# Side-chain changes in an antibody against a TonB C-terminal domain

The surface this antibody Fv covered was a β-sheet face, an adjoining helix and nearby loops on a TonB C-terminal domain-containing protein from Acidithiobacillus. All structures and binding effects here were computed, not measured.

Target: MPPAPVTPPPPTPAPAPPAPVYSGIGAYGSGARSQVKRNLRISAIIKRLHLHGTVVVSFRVSPGGGKAFTVRVVGGTSNPLIRRAALRALSATAFPAYTSTMPNKALTFTVPIEIS

Starting binder: VH: EVQLQQSGPELVQPGASVKISCKTSGYDDDDYQYHWVKQSHGKSLEWIGGIDPDYDYTSYKQSFKDKATLTVDKSSSTAYMELNSLTSEDSAVYYCATYTPRYWGQGTLVTVSA VL: DILLTQSPAILSVSPGERVSFSCRASQSVDKMLHWFQQRINGSPRLLIEYAKIQRSGIPSRFSGSGSGTDFTLTINSVESEDIADYYCQQTFGQSYTFGSGTKLEIK

In silico complex, binder last:
């Protein structure tokens, strides 16, 4: 059993229901990455050309969740087809609200999105 | 290119405090998160804490919560770390870094001696 | 805190050899694992971010792999300027942590 992640806010995060529940800032970022990946739609040209790559995206989410804003690509491949796939997936993703242990302020998350 | 310039070495007495500065210049990027890292002589790197000045959010490693105080002056793009109640165990090189981190300062040697 | 265990503590290789550095996390850190080089008297330099993304300006001989708990940094043909300490770092938790490092020596 792994130790609980170290978080600055109060102790024990909420139980994990079937829907995503992110108990701290780091876990929220990892969960956000997973949600974006689930919304990836790989275009026919990406498949035909066997294009692969990872895009590092930076974005903000409000405490109430919802759509990301202040979206930027900050690293990874320069391939525009791969970048557009990652950004489309991000724009299609609605994130959950923060837990009560997270700050009541919009936070910036930076995560890698792999396109294969 | 982002460059971080730290204040110079400090020689201090036990019980004193020290405030290290870290001035950022170069590429204009809105992501100014700062991190501070301790490295005792011949030892590994130890994260002290980080600060996001846009959201007034500061986090510390538990062992440093009562030792270090992180602040940022946004108008001068300068991050600060204050270490209090210094002992010989605080003698180390202290680094600042920006982003997650990506870019590092040159380090500031702090020597605590009688 | 998430413990990062680097092994071995010292790697001693000949120039041109392939070398791999191991980093294991006490719990999953997803892809939030990064590799740094620190030469003697130098500041850490970011080599690989998010397990496998090479930073701009880093020689192509450096590569990274892994996810979850097991991560590897590889130098496919060691050069003399690669003499340094190598550290992994995780940014998954609220408290970031570094591994204890692996020293690379050239025979």
């Amino acid at each position: 059993m792994p130790p609980a992640p170290v978080t600055p806010p109060p102790p024990t995060p909420a139980p994990a229901p079937p829907a995503p529940v992110y108990s701290g800032i780091g876990a929220y970022g990892s969960g956000a990455r997973s949600q974006v990946k689930r919304n990836l739609r790989i275009s026919a040209i990406i498949k035909r050309l066997h294009l692969h790559g990872t895009v590092v995206v930076s974005f903000r989410v409000s405490p109430g969740g919802g759509k990301a804003f202040t979206v930027r690509v900050v690293g990874g491949t320069s391939n525009p087809l791969i970048r557009r796939a990652a950004l489309r997936a991000l724009s299609a993703t609605a994130f959950p609200a923060y837990t009560s242990t997270m700050p009541n302020k919009a936070l910036t998350f930076t995560v890698p999105i792999e396109i294969s | 290119e982002v460059q971080l310039q730290q204040s110079g070495p400090e020689l201090v007495q036990p019980g004193a405090s020290v405030k290290i500065s870290c001035k950022t210049s170069g590429y204009d990027d809105d992501d100014y998160q700062y991190h501070w890292v301790k490295q005792s002589h011949g030892k590994s790197l130890e994260w002290i804490g980080g600060i996001d000045p846009d959201y007034d959010y500061t986090s510390y490693k538990q062992s440093f919560k009562d030792k270090a105080t992180l602040t940022v002056d946004k108008s001068s793009s300068t991050a600060y770390m204050e270490l209090n109640s210094l002992t010989s165990e605080d003698s180390a090189v202290y680094y600042c870094a920006t982003y997650t981190p990506r870019y590092w300062g040159q380090g500031t040697l702090v020597t605590v001696s009688a | 805190d998430i413990l990062l265990t680097q092994s071995p503590a010292i790697l001693s290789v000949s120039p041109g050899e392939r070398v791999s550095f191991s980093c294991r996390a006490s719990q999953s850190v997803d892809k939030m694992l990064h590799w740094f080089q620190q030469r003697i008297n130098g500041s850490p330099r970011l080599l690989i971010e998010y397990a496998k993304i090479q930073r701009s300006g880093i020689p192509s001989r450096f590569s990274g792999s892994g996810s979850g708990t097991d991560f590897t940094l590889t130098i496919n043909s060691v050069e003399s300027e690669d003499i340094a300490d190598y550290y992994c770092q995780q940014t998954f938790g609220q408290s970031y942590t570094f591994g204890s490092g692996t020293k690379l020596e050239i025979k």

Numbering runs sequentially along each chain, and "heavy" or "light" marks a binder residue. Each variant was compared with its parent, the best design up to that point.

## 1. Heavy R102V, light G93Y

Per the model, heavy R102V/light G93Y probably impaired recognition severely. Heavy R102 had hydrogen-bonded to the backbone of target V74, which a valine side chain cannot do, while light G93 had no stable contact. The variant could not be placed reliably, leaving the cause open.

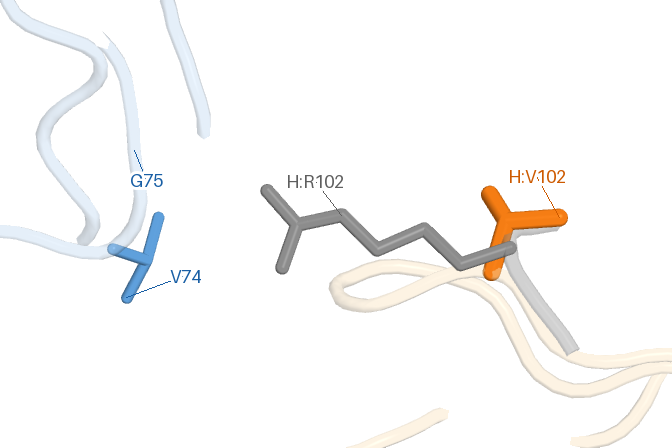
Heavy R102V overlaid on the parent's pose near target V74 and G75, with the old side chain gray, the new orange and the target blue. Throughout, dashed lines are the polar contacts of just the one model drawn; the description keeps to bonds found in a majority of the models.

## 2. Heavy D30G/Y55F

Modeling suggested that heavy D30G/Y55F lost much of the parent's affinity, and no dependable pose emerged. Heavy D30 had paired with target R72, and heavy Y55 had hydrogen-bonded to target R60 and lain against it and A106. Phenylalanine keeps the ring without the hydroxyl, and glycine drops the charge; either could have mattered.

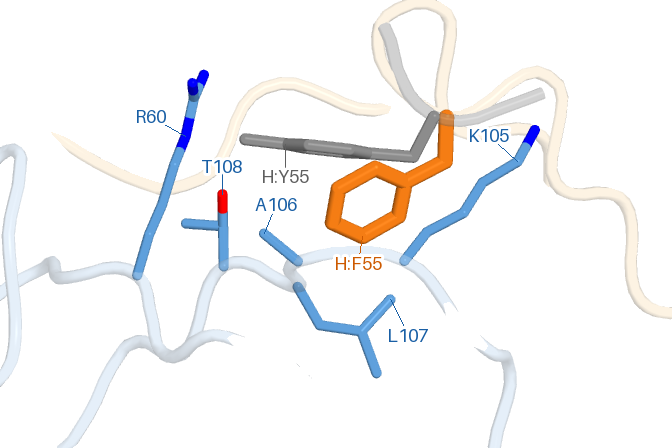
Heavy Y55F overlaid on the parent's pose near target R60, K105 and A106.

## 3. Light Y50K/K52R

Light Y50K/K52R was predicted to bind far less well, with no trustworthy pose. Light Y50 had covered target V56, T110 and P112 and hydrogen-bonded to the T110 backbone. Lysine seems a poor substitute on that uncharged patch, whereas arginine could in principle have kept light K52's salt bridge to target E114.

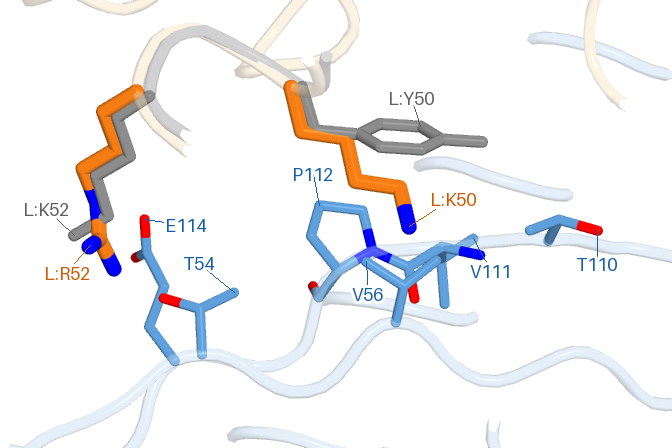
Light Y50K/K52R overlaid on the parent's pose near target V56, T110, P112 and E114.

## 4. Light D30E/F92I

The computed outcome for light D30E/F92I was a large loss. Light D30 had engaged the target helix through a hydrogen bond to S30 and a salt bridge to R33, and light F92 had rested on target A27 and S30. A longer acid or a branched side chain may have fitted poorly, but the pose was too uncertain to tell.

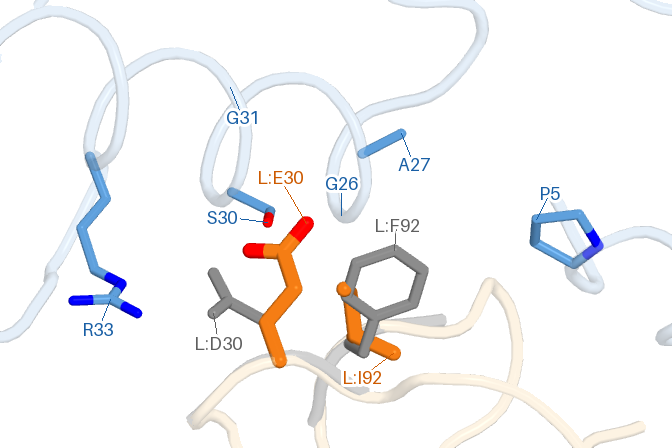
Light D30E/F92I overlaid on the parent's pose near target A27, S30 and R33.

## 5. Light D30R/Y50T

With light D30R/Y50T, predicted binding was much worse, again without a credible pose. Arginine put a positive charge where an acid had met target R33, and threonine removed the ring covering target V56 and P112. Repulsion and lost packing were both plausible causes.

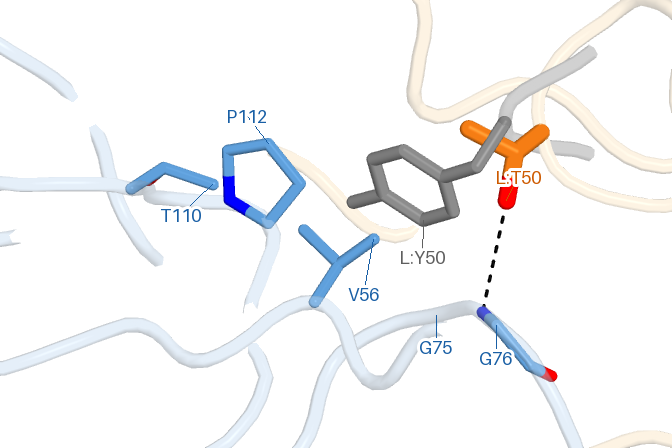
Light Y50T near target V56, T110 and P112.

## 6. Heavy Y99R/P101F

Per the model, heavy Y99R/P101F probably enhanced recognition. Neither old residue had held a contact. Heavy R99 now lay against target T108 and hydrogen-bonded to T110, suggesting that a long hydrogen-bond donor suited this threonine-rich strand.

Heavy F101 made no lasting contact, but may have shaped the loop. The pose also shifted: heavy D56 gained a backbone hydrogen bond to target K105, and light K31 stopped packing against target R33. This variant became the parent.

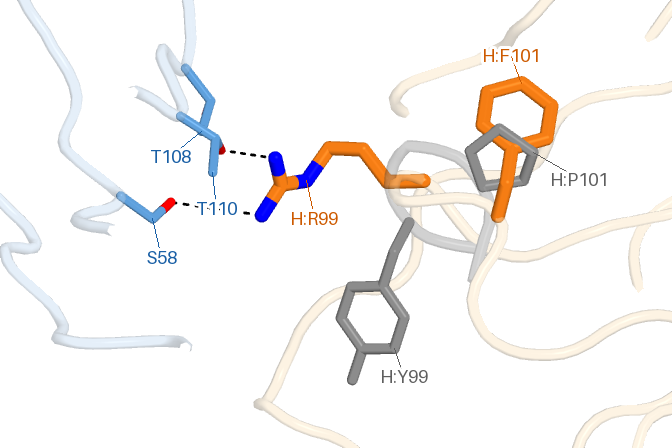
Heavy Y99R/P101F near target S58, T108 and T110, with the old binder overlaid on the new pose.

## 7. Heavy Y55D/R102L

Modeling suggested that heavy Y55D/R102L lost affinity. Heavy D55 formed a salt bridge with target R60 but gave up the tyrosine's packing on R60 and A106. Heavy L102 could not keep the bond to the target V74 backbone, and hydrogen bonds from heavy D56 and R99 disappeared too. The new charge pair apparently fell short of compensating.

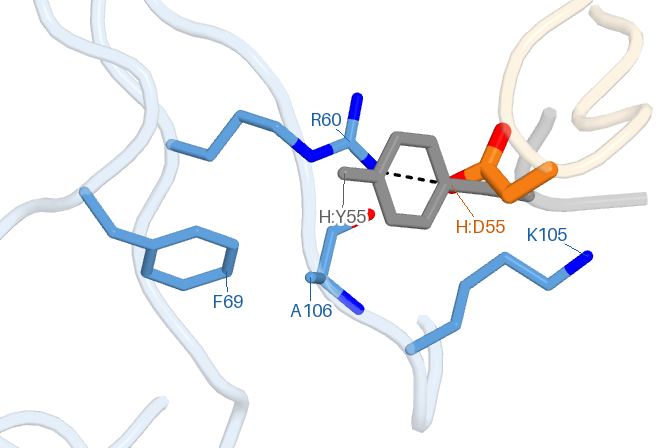
Heavy Y55D near target R60, K105 and A106.

## 8. Heavy D30S/T100L

Heavy D30S/T100L was predicted to bind better. Serine surrendered the salt bridge to target R72, but leucine reached target V74 and T110, where threonine had made no stable contact. Covering those nonpolar groups plausibly helped. Light K31 also settled against target P112, and light Q94 against target I25. This became the new parent.

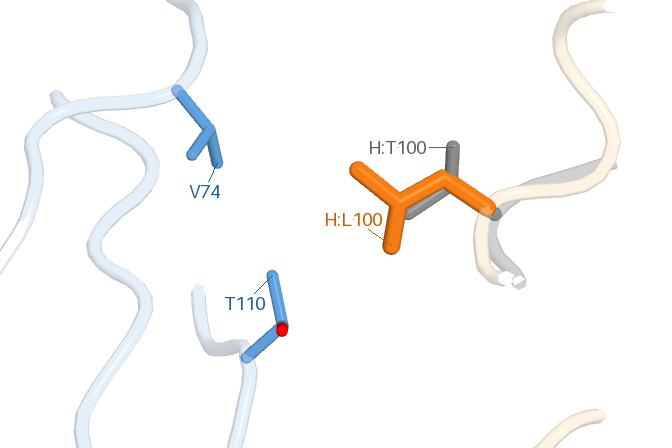
Heavy T100L near target V74 and T110.

## 9. Light A51T/Q94N

The computed outcome for light A51T/Q94N was a wash. Light position 51 made no lasting contact with either residue. Light N94 traded glutamine's packing on target I25 for contact with S23 and hydrogen bonds to the Y22 and I25 backbone, seemingly an even exchange. The parent was kept.

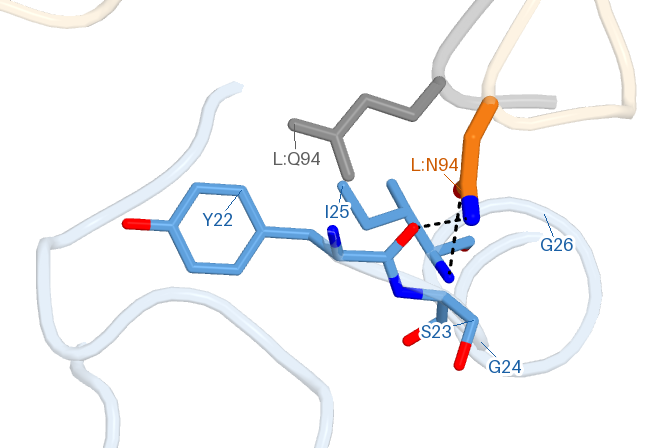
Light Q94N near target Y22, S23 and I25.

## 10. Heavy D29E/D52Y

With heavy D29E/D52Y, the binder plausibly bound worse in the model. Heavy D29 had only grazed target R72, whereas heavy D52 had formed a salt bridge with target R60. Neither replacement held a contact, and the pose moved. Losing that charge pair was the likelier cause, though it was not tested alone.

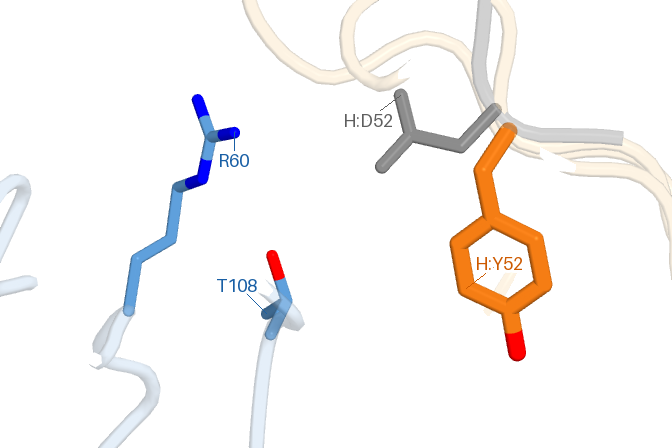
Heavy D52Y near target R60 and T108.

## 11. Heavy S30D, light Q54L

Per the model, heavy S30D/light Q54L probably left recognition intact, and the parent stayed. The restored aspartate only brushed target R72, although heavy D29 gained a backbone hydrogen bond to it. Neither residue at light 54 engaged the target. This suggested that heavy position 30 mattered little here, and that heavy L100 drove the gain in variant 8.

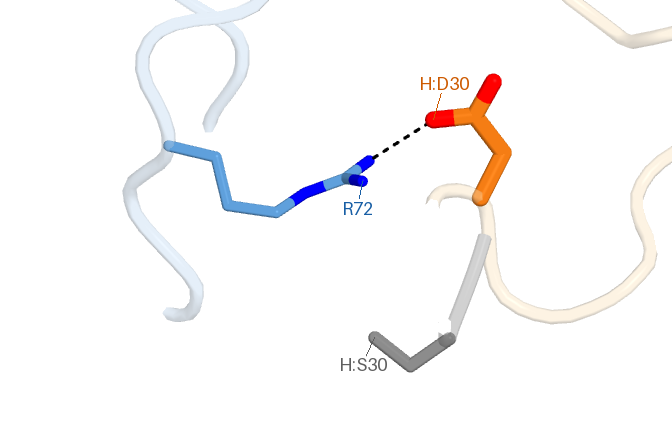
Heavy S30D near target R72, with the old binder overlaid on the new pose.

## 12. Heavy Y57W, light K31I

Modeling suggested that heavy Y57W/light K31I lost a great deal of affinity. Heavy Y57 had nestled against target P103, K105 and L107; tryptophan, perhaps too bulky, made no stable contact. Light I31 touched target R33 and P112 but could not replace lysine's salt bridge to E114. The pose shifted, and heavy D56 lost its backbone bond to target K105.

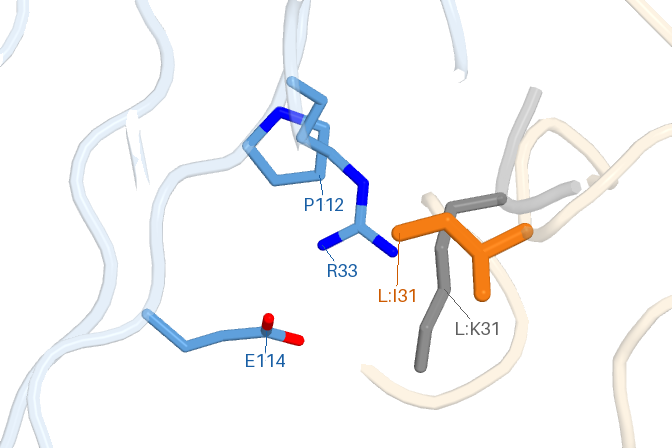
Light K31I near target R33, P112 and E114.

## 13. Heavy D56Y, light D30H

Heavy D56Y/light D30H was predicted to bind far less well. Heavy D56 had held target K105 by a salt bridge and a backbone hydrogen bond, and light D30 had held target S30 and R33. Neither ring kept those contacts, and heavy L100 slipped off target V74. Both basic target sites appeared to prefer an acid, though their contributions were not separated.

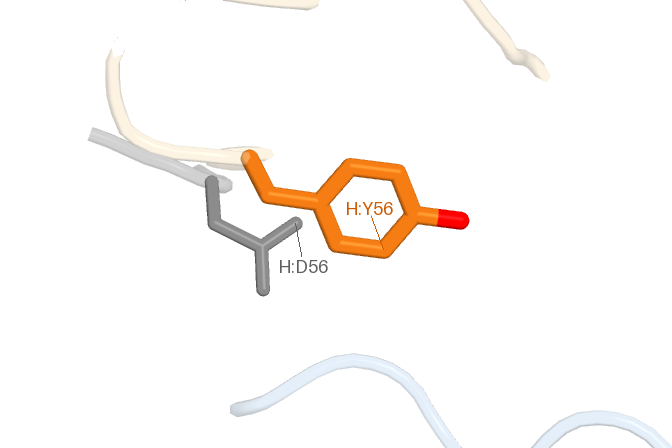
Heavy D56Y, with the old binder overlaid on the new pose and no target residue close enough to draw.

## 14. Heavy D29W, light F92T

The computed outcome for heavy D29W/light F92T was a loss. Heavy W29 merely grazed target R72, as aspartate had. Light F92 had packed against target Y22 and G26, but threonine only skimmed G26, and light D30 lost its hydrogen bond to target S30. The missing ring was the more likely explanation.

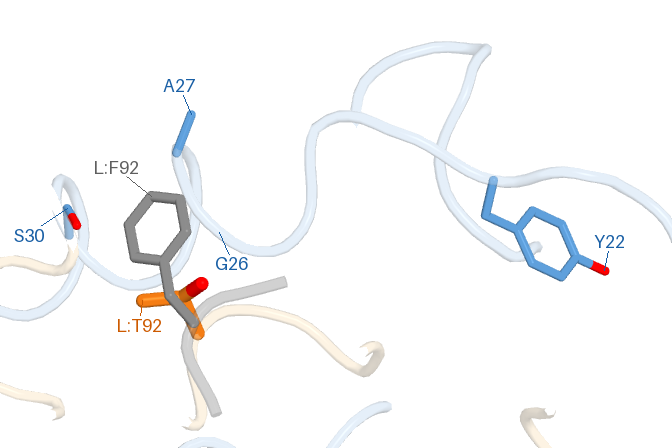
Light F92T near target Y22, G26, A27 and S30.

## 15. Heavy D52L/R99L

With heavy D52L/R99L, predicted binding was much worse, and no reliable pose was found. Heavy D52 had paired with target R60, and heavy R99 had hydrogen-bonded to target S58 and T110. Leucine supplies neither charge nor side-chain hydrogen bonds, so it probably left those polar groups without partners.

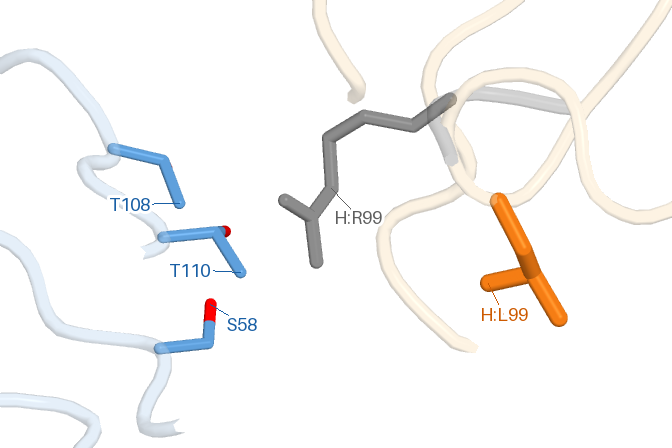
Heavy R99L overlaid on the parent's pose near target S58, T108 and T110.

## What the target wants

The best design was variant 8, carrying heavy D30S/Y99R/T100L/P101F. It was predicted to bind far better than the start, with a confidently modeled interface.

Final binder: VH: EVQLQQSGPELVQPGASVKISCKTSGYDDSDYQYHWVKQSHGKSLEWIGGIDPDYDYTSYKQSFKDKATLTVDKSSSTAYMELNSLTSEDSAVYYCATRLFRYWGQGTLVTVSA VL: DILLTQSPAILSVSPGERVSFSCRASQSVDKMLHWFQQRINGSPRLLIEYAKIQRSGIPSRFSGSGSGTDFTLTINSVESEDIADYYCQQTFGQSYTFGSGTKLEIK

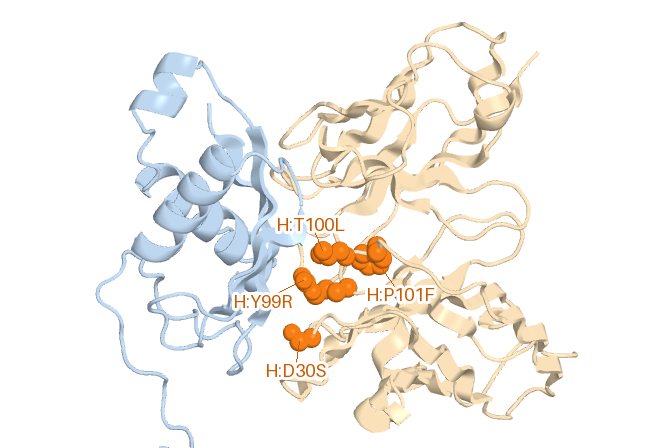
The final complex, with the target pale blue, the binder pale orange and side chains differing from the start as orange spheres.

Because changes came in pairs, these preferences are inferences. On the sheet, the predictions favored a long donor at heavy 99 for target S58 and T110, a hydrophobic side chain at heavy 100 for V74, and arginine at heavy 102 for the V74 backbone.

Around that, they favored matched charges: aspartates at heavy 52, heavy 56 and light 30 for target R60, K105 and R33, and lysine at light 31 for target E114. They also favored keeping tyrosine at heavy 55 (target R60, A106), heavy 57 (target P103, L107) and light 50 (target V56, P112), and phenylalanine at light 92 (target Y22, G26).

Heavy 30 and light 51, 54 and 94 looked tolerant of the changes tried. The predictions argued against replacing the paired charges with rings or aliphatic side chains, trading the aromatic contacts for smaller or charged residues, or assuming that a similar residue would fit just as well.